A tryptophan on one of the target's helices lies at the heart of this binding site, with a phenylalanine two turns away. The target is a winged helix-turn-helix domain-containing protein from an unclassified Anaeromyxobacter, and the design is a 71-residue minibinder.

Target sequence: MSTFARRLSLWKLLATSTEPLSLADLARRCGVSKNTAQRDLDALSAAGVGVVEERRGQRLYFSLAPGEWAPSAGHRSAARSERRR

Starting binder: DSEEEDDLAYRIEAIIEALAEEFEDPEEIEQAEQQAEQFAKDLAPYFKDPKKFKKAIKKVIKKLRKKLKKK

Structure prediction before any mutation:
């Protein structure tokens, strides 16, 4: 898999995920080392992809900035509540 | 407003161009075309304006072909 394809796959994974993903999750799903996944995230950020980094306990999690992508981008507040309507 | 939508498409185009900047090999360009088209197909439903997203991807691929041919 080329570097271009790998970086597109990572971007796709972030865009289609309903939850932030850890570096280990990204690396495993993309079939690369954590160092490679980090380099790809850095490349996406440098290119202008809105990669958001969030610390949760001892781990860093990654997602896409809200507002650029459809509803998965952090506006899922009503998943439990909206069902009752 | 179409200006906001065009700005977003321009951003996508710039991002893909930056990611593909390293291409030197014709085989890589052919693979990148296929991968970008599949990427657009898969992600278009997740984008606010799917047709502008696909259009931006096509423009990027065309530019990459041009850049490679100059080498």
């Amino acid at each position: 898999m080329s570097t271009f394809a790998r970086r597109l796959s990572l971007w796709k994974l972030l865009a289609t995920s309903t939850e932030p993903l850890s570096l280990a999750d990204l690396a495993r799903r993309c079939g690369v080392s954590k160092n490679t996944a980090q380099r790809d995230l850095d490349a996406l950020s440098a290119a202008g992809v809105g990669v958001v980094e969030e610390r949760r306990g001892q781990r860093l999690y990654f997602s896409l900035a809200p507002g650029e992508w459809a509803p998965s981008a952090g506006h899922r507040s009503a998943a439990r509540s909206e069902r009752r309507r | 407003d179409s200006e906001e939508e065009d700005d977003l498409a321009y951003r996508i185009e710039a991002i893909i161009e930056a990611l593909a900047e390293e291409f030197e090999d014709p085989e890589e360009i052919e693979q990148a075309e296929q991968q970008a088209e599949q990427f657009a197909k898969d992600l278009a439903p997740y984008f606010k304006d799917p047709k502008k997203f696909k259009k931006a991807i096509k423009k990027v691929i065309k530019k990459l072909r041009k850049k490679l041919k100059k080498k």

All structures and outcomes here are computed predictions, untested by experiment.

Initially, the binder's first helix lays I12, I15, I16 and L19 against that tryptophan, target W11, while its second helix reaches target F4, L8 and K12. Each mutant is made from, and compared with, the template: the best design so far.

## Mutant 1

Four binder changes, E to R at position 4, I to M at position 12, A to R at position 18 and F to I at position 23, give a large predicted gain. M12 keeps target W11 and adds W69, suggesting that flexible methionine can span both rings. R4 only grazes a target loop, while R18 and I23 keep their predecessors' partners, target A47 and F4. No single change can be credited, and all four enter the template.

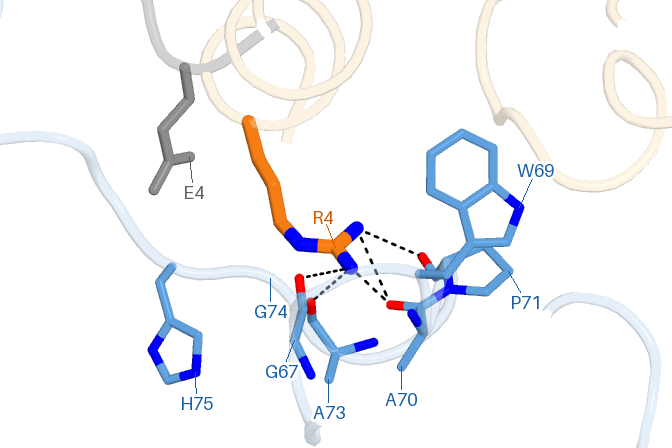
E to R at position 4 near target G67, W69 and P71, with the old binder overlaid on the new pose (old side chain gray, new orange, target blue). The close-ups each come from a single predicted structure, whose polar contacts are dashed; the description keeps to bonds found in a majority of the models.

## Mutant 2

L to Y at position 19 with A to G at position 20 is expected to reduce affinity. Y19 retains leucine's contacts, reaches target R7 and hydrogen-bonds to the target A43 backbone, but G20 nearly loses target F4. Tyrosine may crowd the site, or glycine may loosen the helix.

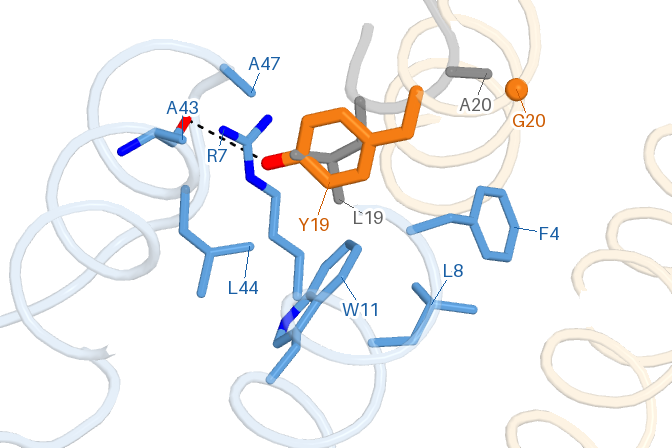
L to Y at position 19 and A to G at position 20, near target F4, R7 and A43.

## Mutant 3

Q to D at position 35 is predicted to be harmless. Both side chains rest against target F4 and A5, so a shorter, acidic residue seems tolerated. The template stays.

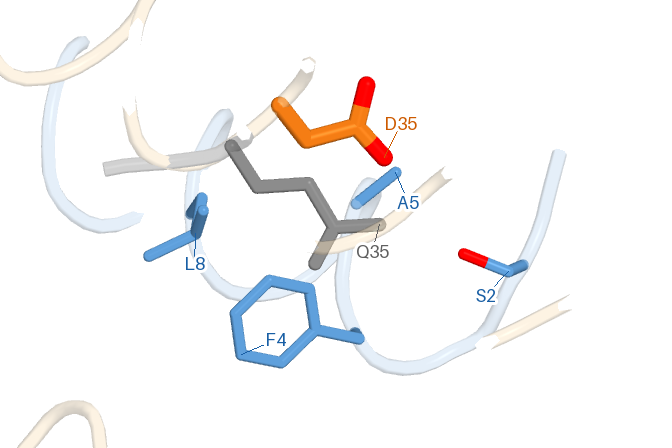
Q to D at position 35, beside target F4 and A5.

## Mutant 4

Q to K at position 35 with F to M at position 39 underperforms in silico. K35 trades target F4 for target L8, while M39 keeps target L8, W11 and K12. Methionine may cover that surface less fully than a ring, or lysine may suit this basic helix poorly.

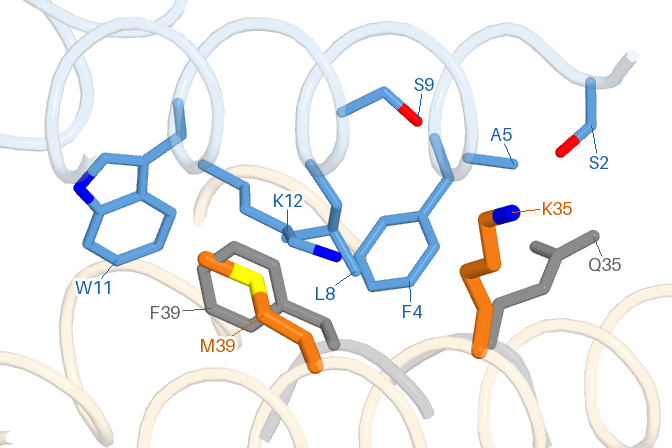
Q to K at position 35 and F to M at position 39, near target A5, L8, W11 and K12.

## Mutant 5

R to K at position 18 with Q to D at position 35 leaves predicted affinity about level. K18 still lies on target A47, and D35 on target F4 and A5. Binder F47 leaves target W69 at no evident cost. Neither change is kept.

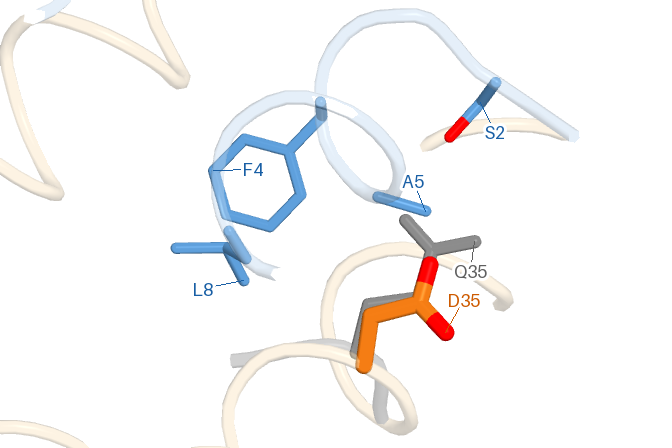
Q to D at position 35, with target S2, F4, A5 and L8.

## Mutant 6

D to Q at position 7 is neutral in silico. Neither residue makes lasting contact with the target, which probably explains the indifference. The template is unchanged.

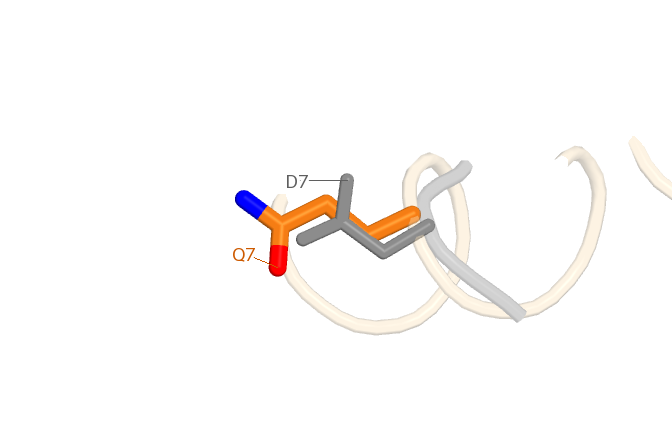
D to Q at position 7, old binder overlaid on the new pose, with no target residue in range.

## Mutant 7

I to L at position 15 is predicted to destabilize the complex. Leucine keeps target W11, A47 and V49 but loses G48, and binder Q35 slips off target F4. Because the two side chains are isomers, shape is the likely cause: isoleucine branches closer to the backbone.

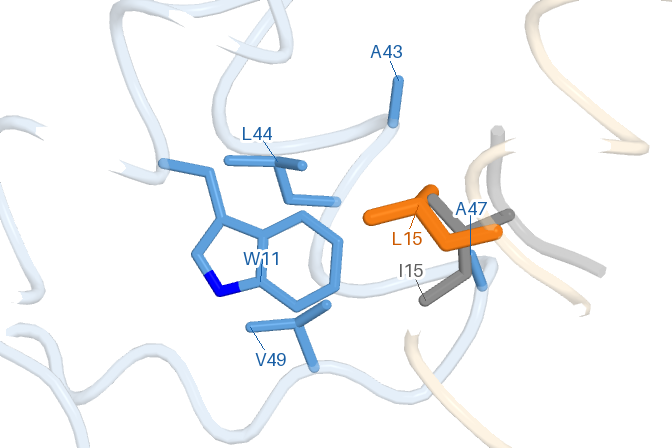
I to L at position 15 near target W11, A47 and V49, old binder overlaid on the new pose.

## Mutant 8

F to V at position 53 is expected to enhance affinity. This position, in the binder's third helix, has no stable target contact before or after, and elsewhere binder E28 merely loses target S2. The contacts do not explain the gain. V53 joins the template.

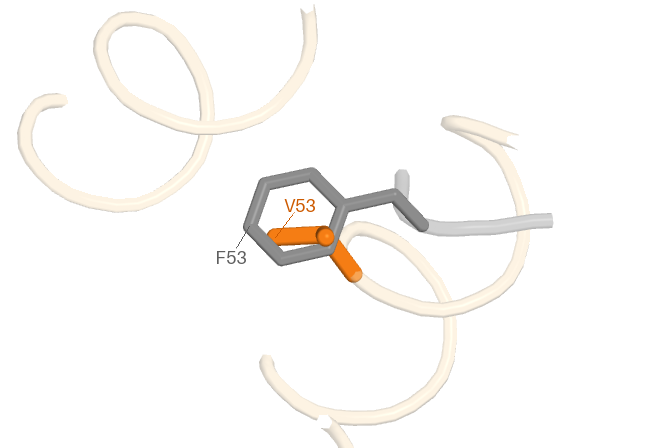
F to V at position 53, with no target residue near enough to draw.

## Mutant 9

Together, I to F at position 16, L to V at position 19, A to V at position 32 and L to M at position 43 bring a large predicted loss. F16 exchanges target W11 for target L8, and V19 gives up target L44 and A47 for R7. V32 stays on target F4, and M43 engages target K12 and W69. Disturbed central packing may outweigh the new contacts, though no change is isolated.

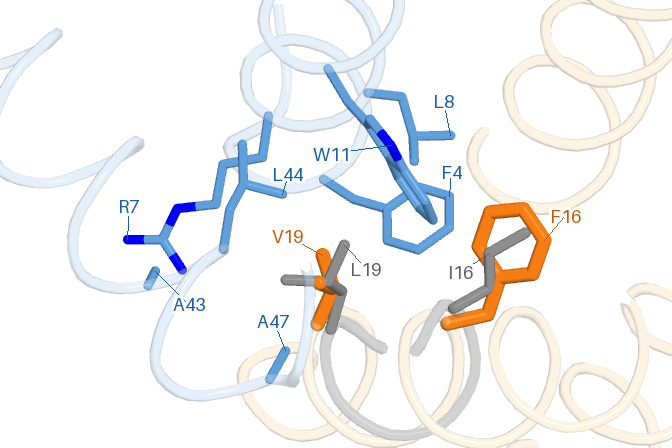
I to F at position 16 and L to V at position 19, near target F4, W11 and L44.

## Mutant 10

L to T at position 8 is predicted to be harmful. The binder's leucine leans on target E68 and W69, whereas threonine only brushes W69. Binder R11 also loses its hydrogen bond to the target G48 backbone. A small polar side chain seems unable to support this edge of the interface.

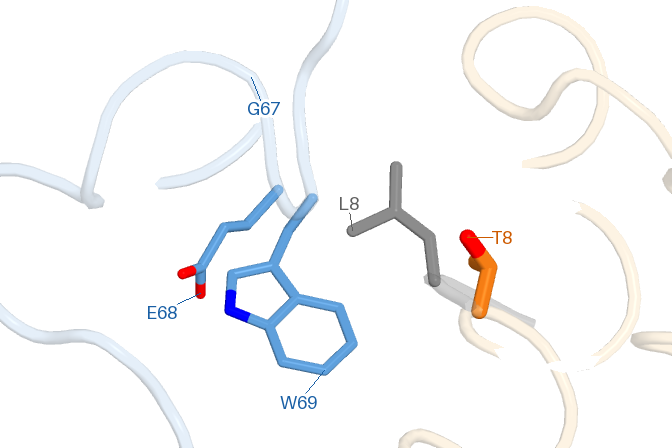
L to T at position 8, beside target G67, E68 and W69.

## Mutant 11

The mutant with M to Y at position 12, I to V at position 15, A to I at position 32 and Y to H at position 46 underperforms in silico. Y12 keeps target W11 but loses W69, and H46 swaps target T16 for W69. V15 and I32 retain their partners, while binder I16 comes off target W11. Poorer packing around the tryptophans is plausible, but the blame cannot be divided.

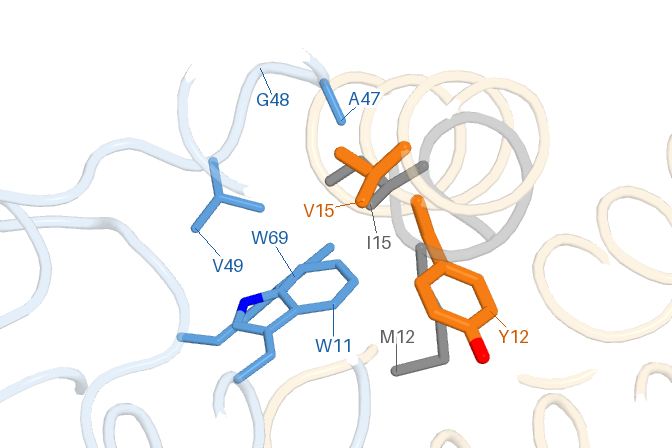
M to Y at position 12 and I to V at position 15, near target W11, V49 and W69.

## Mutant 12

Combining R to L at position 11, L to F at position 19, A to I at position 36 and L to Q at position 43 is predicted to destabilize the complex severely. The binder cannot be placed reliably, so its new contacts are unknown. Leucine's side chain cannot reproduce arginine's salt bridge to target E68 or hydrogen bond to target G48, and F19 and I36 might crowd target F4.

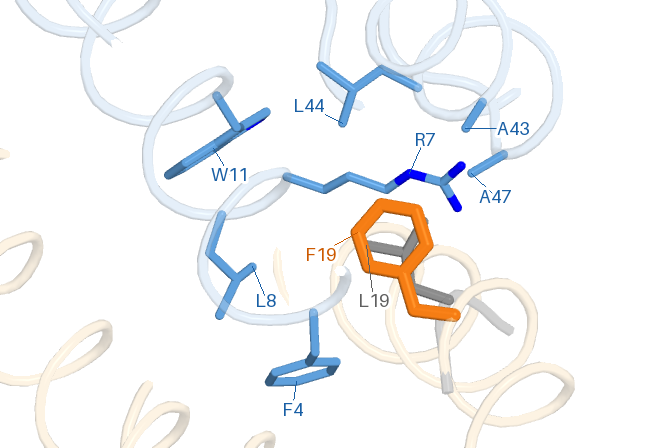
L to F at position 19, with target F4, L44 and A47.

## Mutant 13

I to V at position 15 with D to P at position 42 is expected to reduce affinity sharply. V15 keeps isoleucine's partners, while P42 still touches target K12 but forfeits the salt bridge. Proline also lacks a backbone amide hydrogen and may distort the second helix, although the smaller valine could contribute.

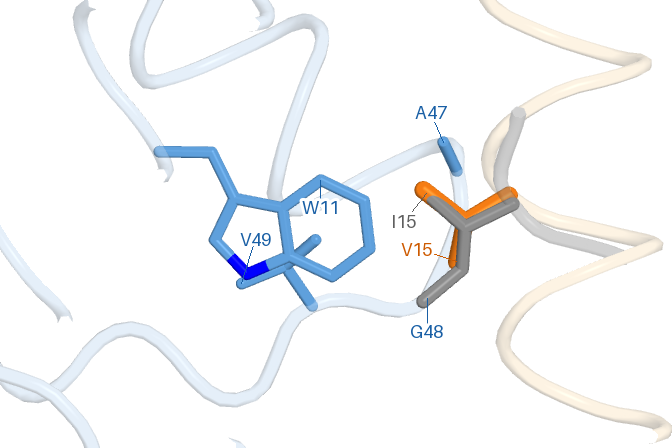
I to V at position 15, beside target W11, A47, G48 and V49.

## Mutant 14

Y to A at position 10 is predicted to be harmless. Neither residue engages the target steadily, so this first-helix ring appears dispensable. The template keeps tyrosine.

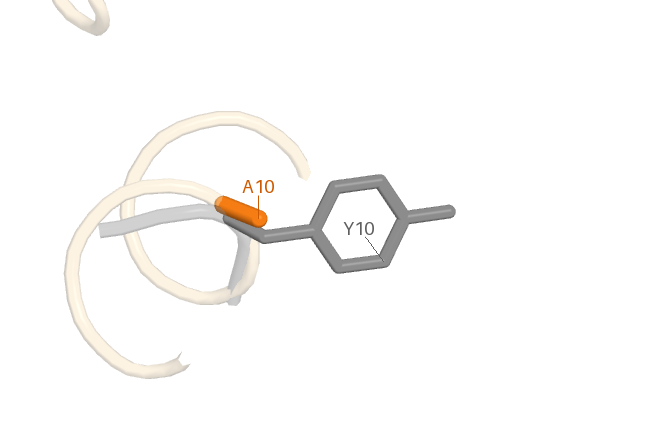
Y to A at position 10, with no target residue in range.

## Mutant 15

Q to D at position 35 with K to M at position 71 outperforms the template in silico. D35 keeps target F4 and A5, and the binder's terminal residue has no stable target contact either way. Binder E22 gains a salt bridge to target R7, but several losing mutants share it. D35 alone is neutral on an earlier template, so the cause remains unclear. Both changes are kept.

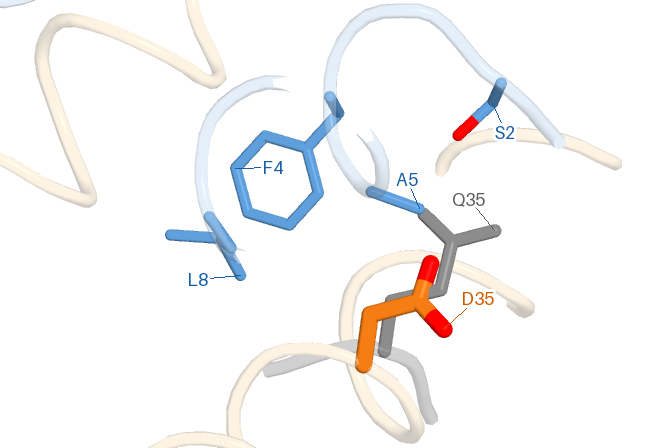
Q to D at position 35, near target S2, F4 and A5.

## Mutant 16

L to F at position 43 gives no clear predicted gain or loss. Leucine only skims the target, whereas phenylalanine settles against target K12, A15 and W69. Binder F47 loses target W69, perhaps cancelling the benefit. The template stays.

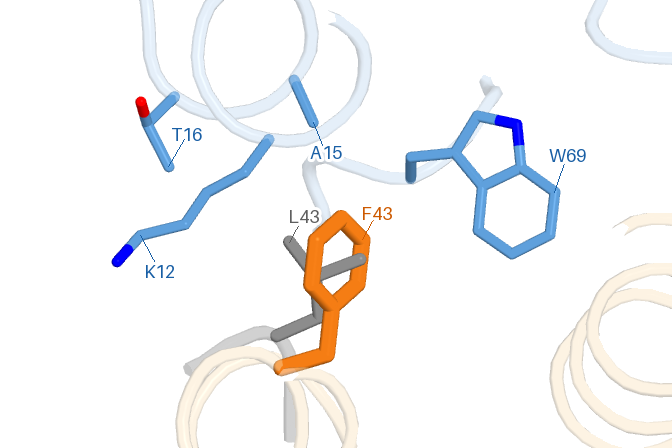
L to F at position 43, beside target K12, A15, T16 and W69.

## The resulting design

The best design is mutant 15, which also carries the changes from mutants 1 and 8 and far outperforms the start in silico.

Final binder: DSEREDDLAYRMEAIIERLAEEIEDPEEIEQAEQDAEQFAKDLAPYFKDPKKVKKAIKKVIKKLRKKLKKM

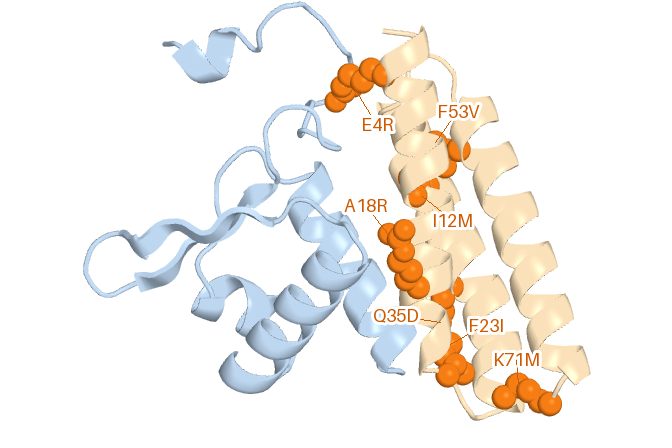
The final complex, target pale blue and binder pale orange, with side chains that differ from the start as orange spheres.

The predictions favor a closely fitted, nonpolar face on the binder's first helix: leucine at position 8 against target E68 and W69, methionine at 12 spanning target W11 and W69, isoleucines at 15 and 16 on target W11, and leucine at 19 against target F4, L44 and A47. Binder A20, I23 and A32 surround target F4, and binder F39 covers target L8, W11 and K12.

Around this patch, they favor complementary charges: binder R11, E22 and D42 pair with target E68, R7 and K12, respectively. Binder positions 7, 10, 35 and 43 tolerate some variation.

The clearest changes to avoid, by prediction, are threonine at binder position 8 and leucine at 15. Aromatics at 12, 16 or 19, valine at 15 or 19, helical glycine or proline, and removal of binder R11 or F39 are also suspect, though each appears only alongside other changes.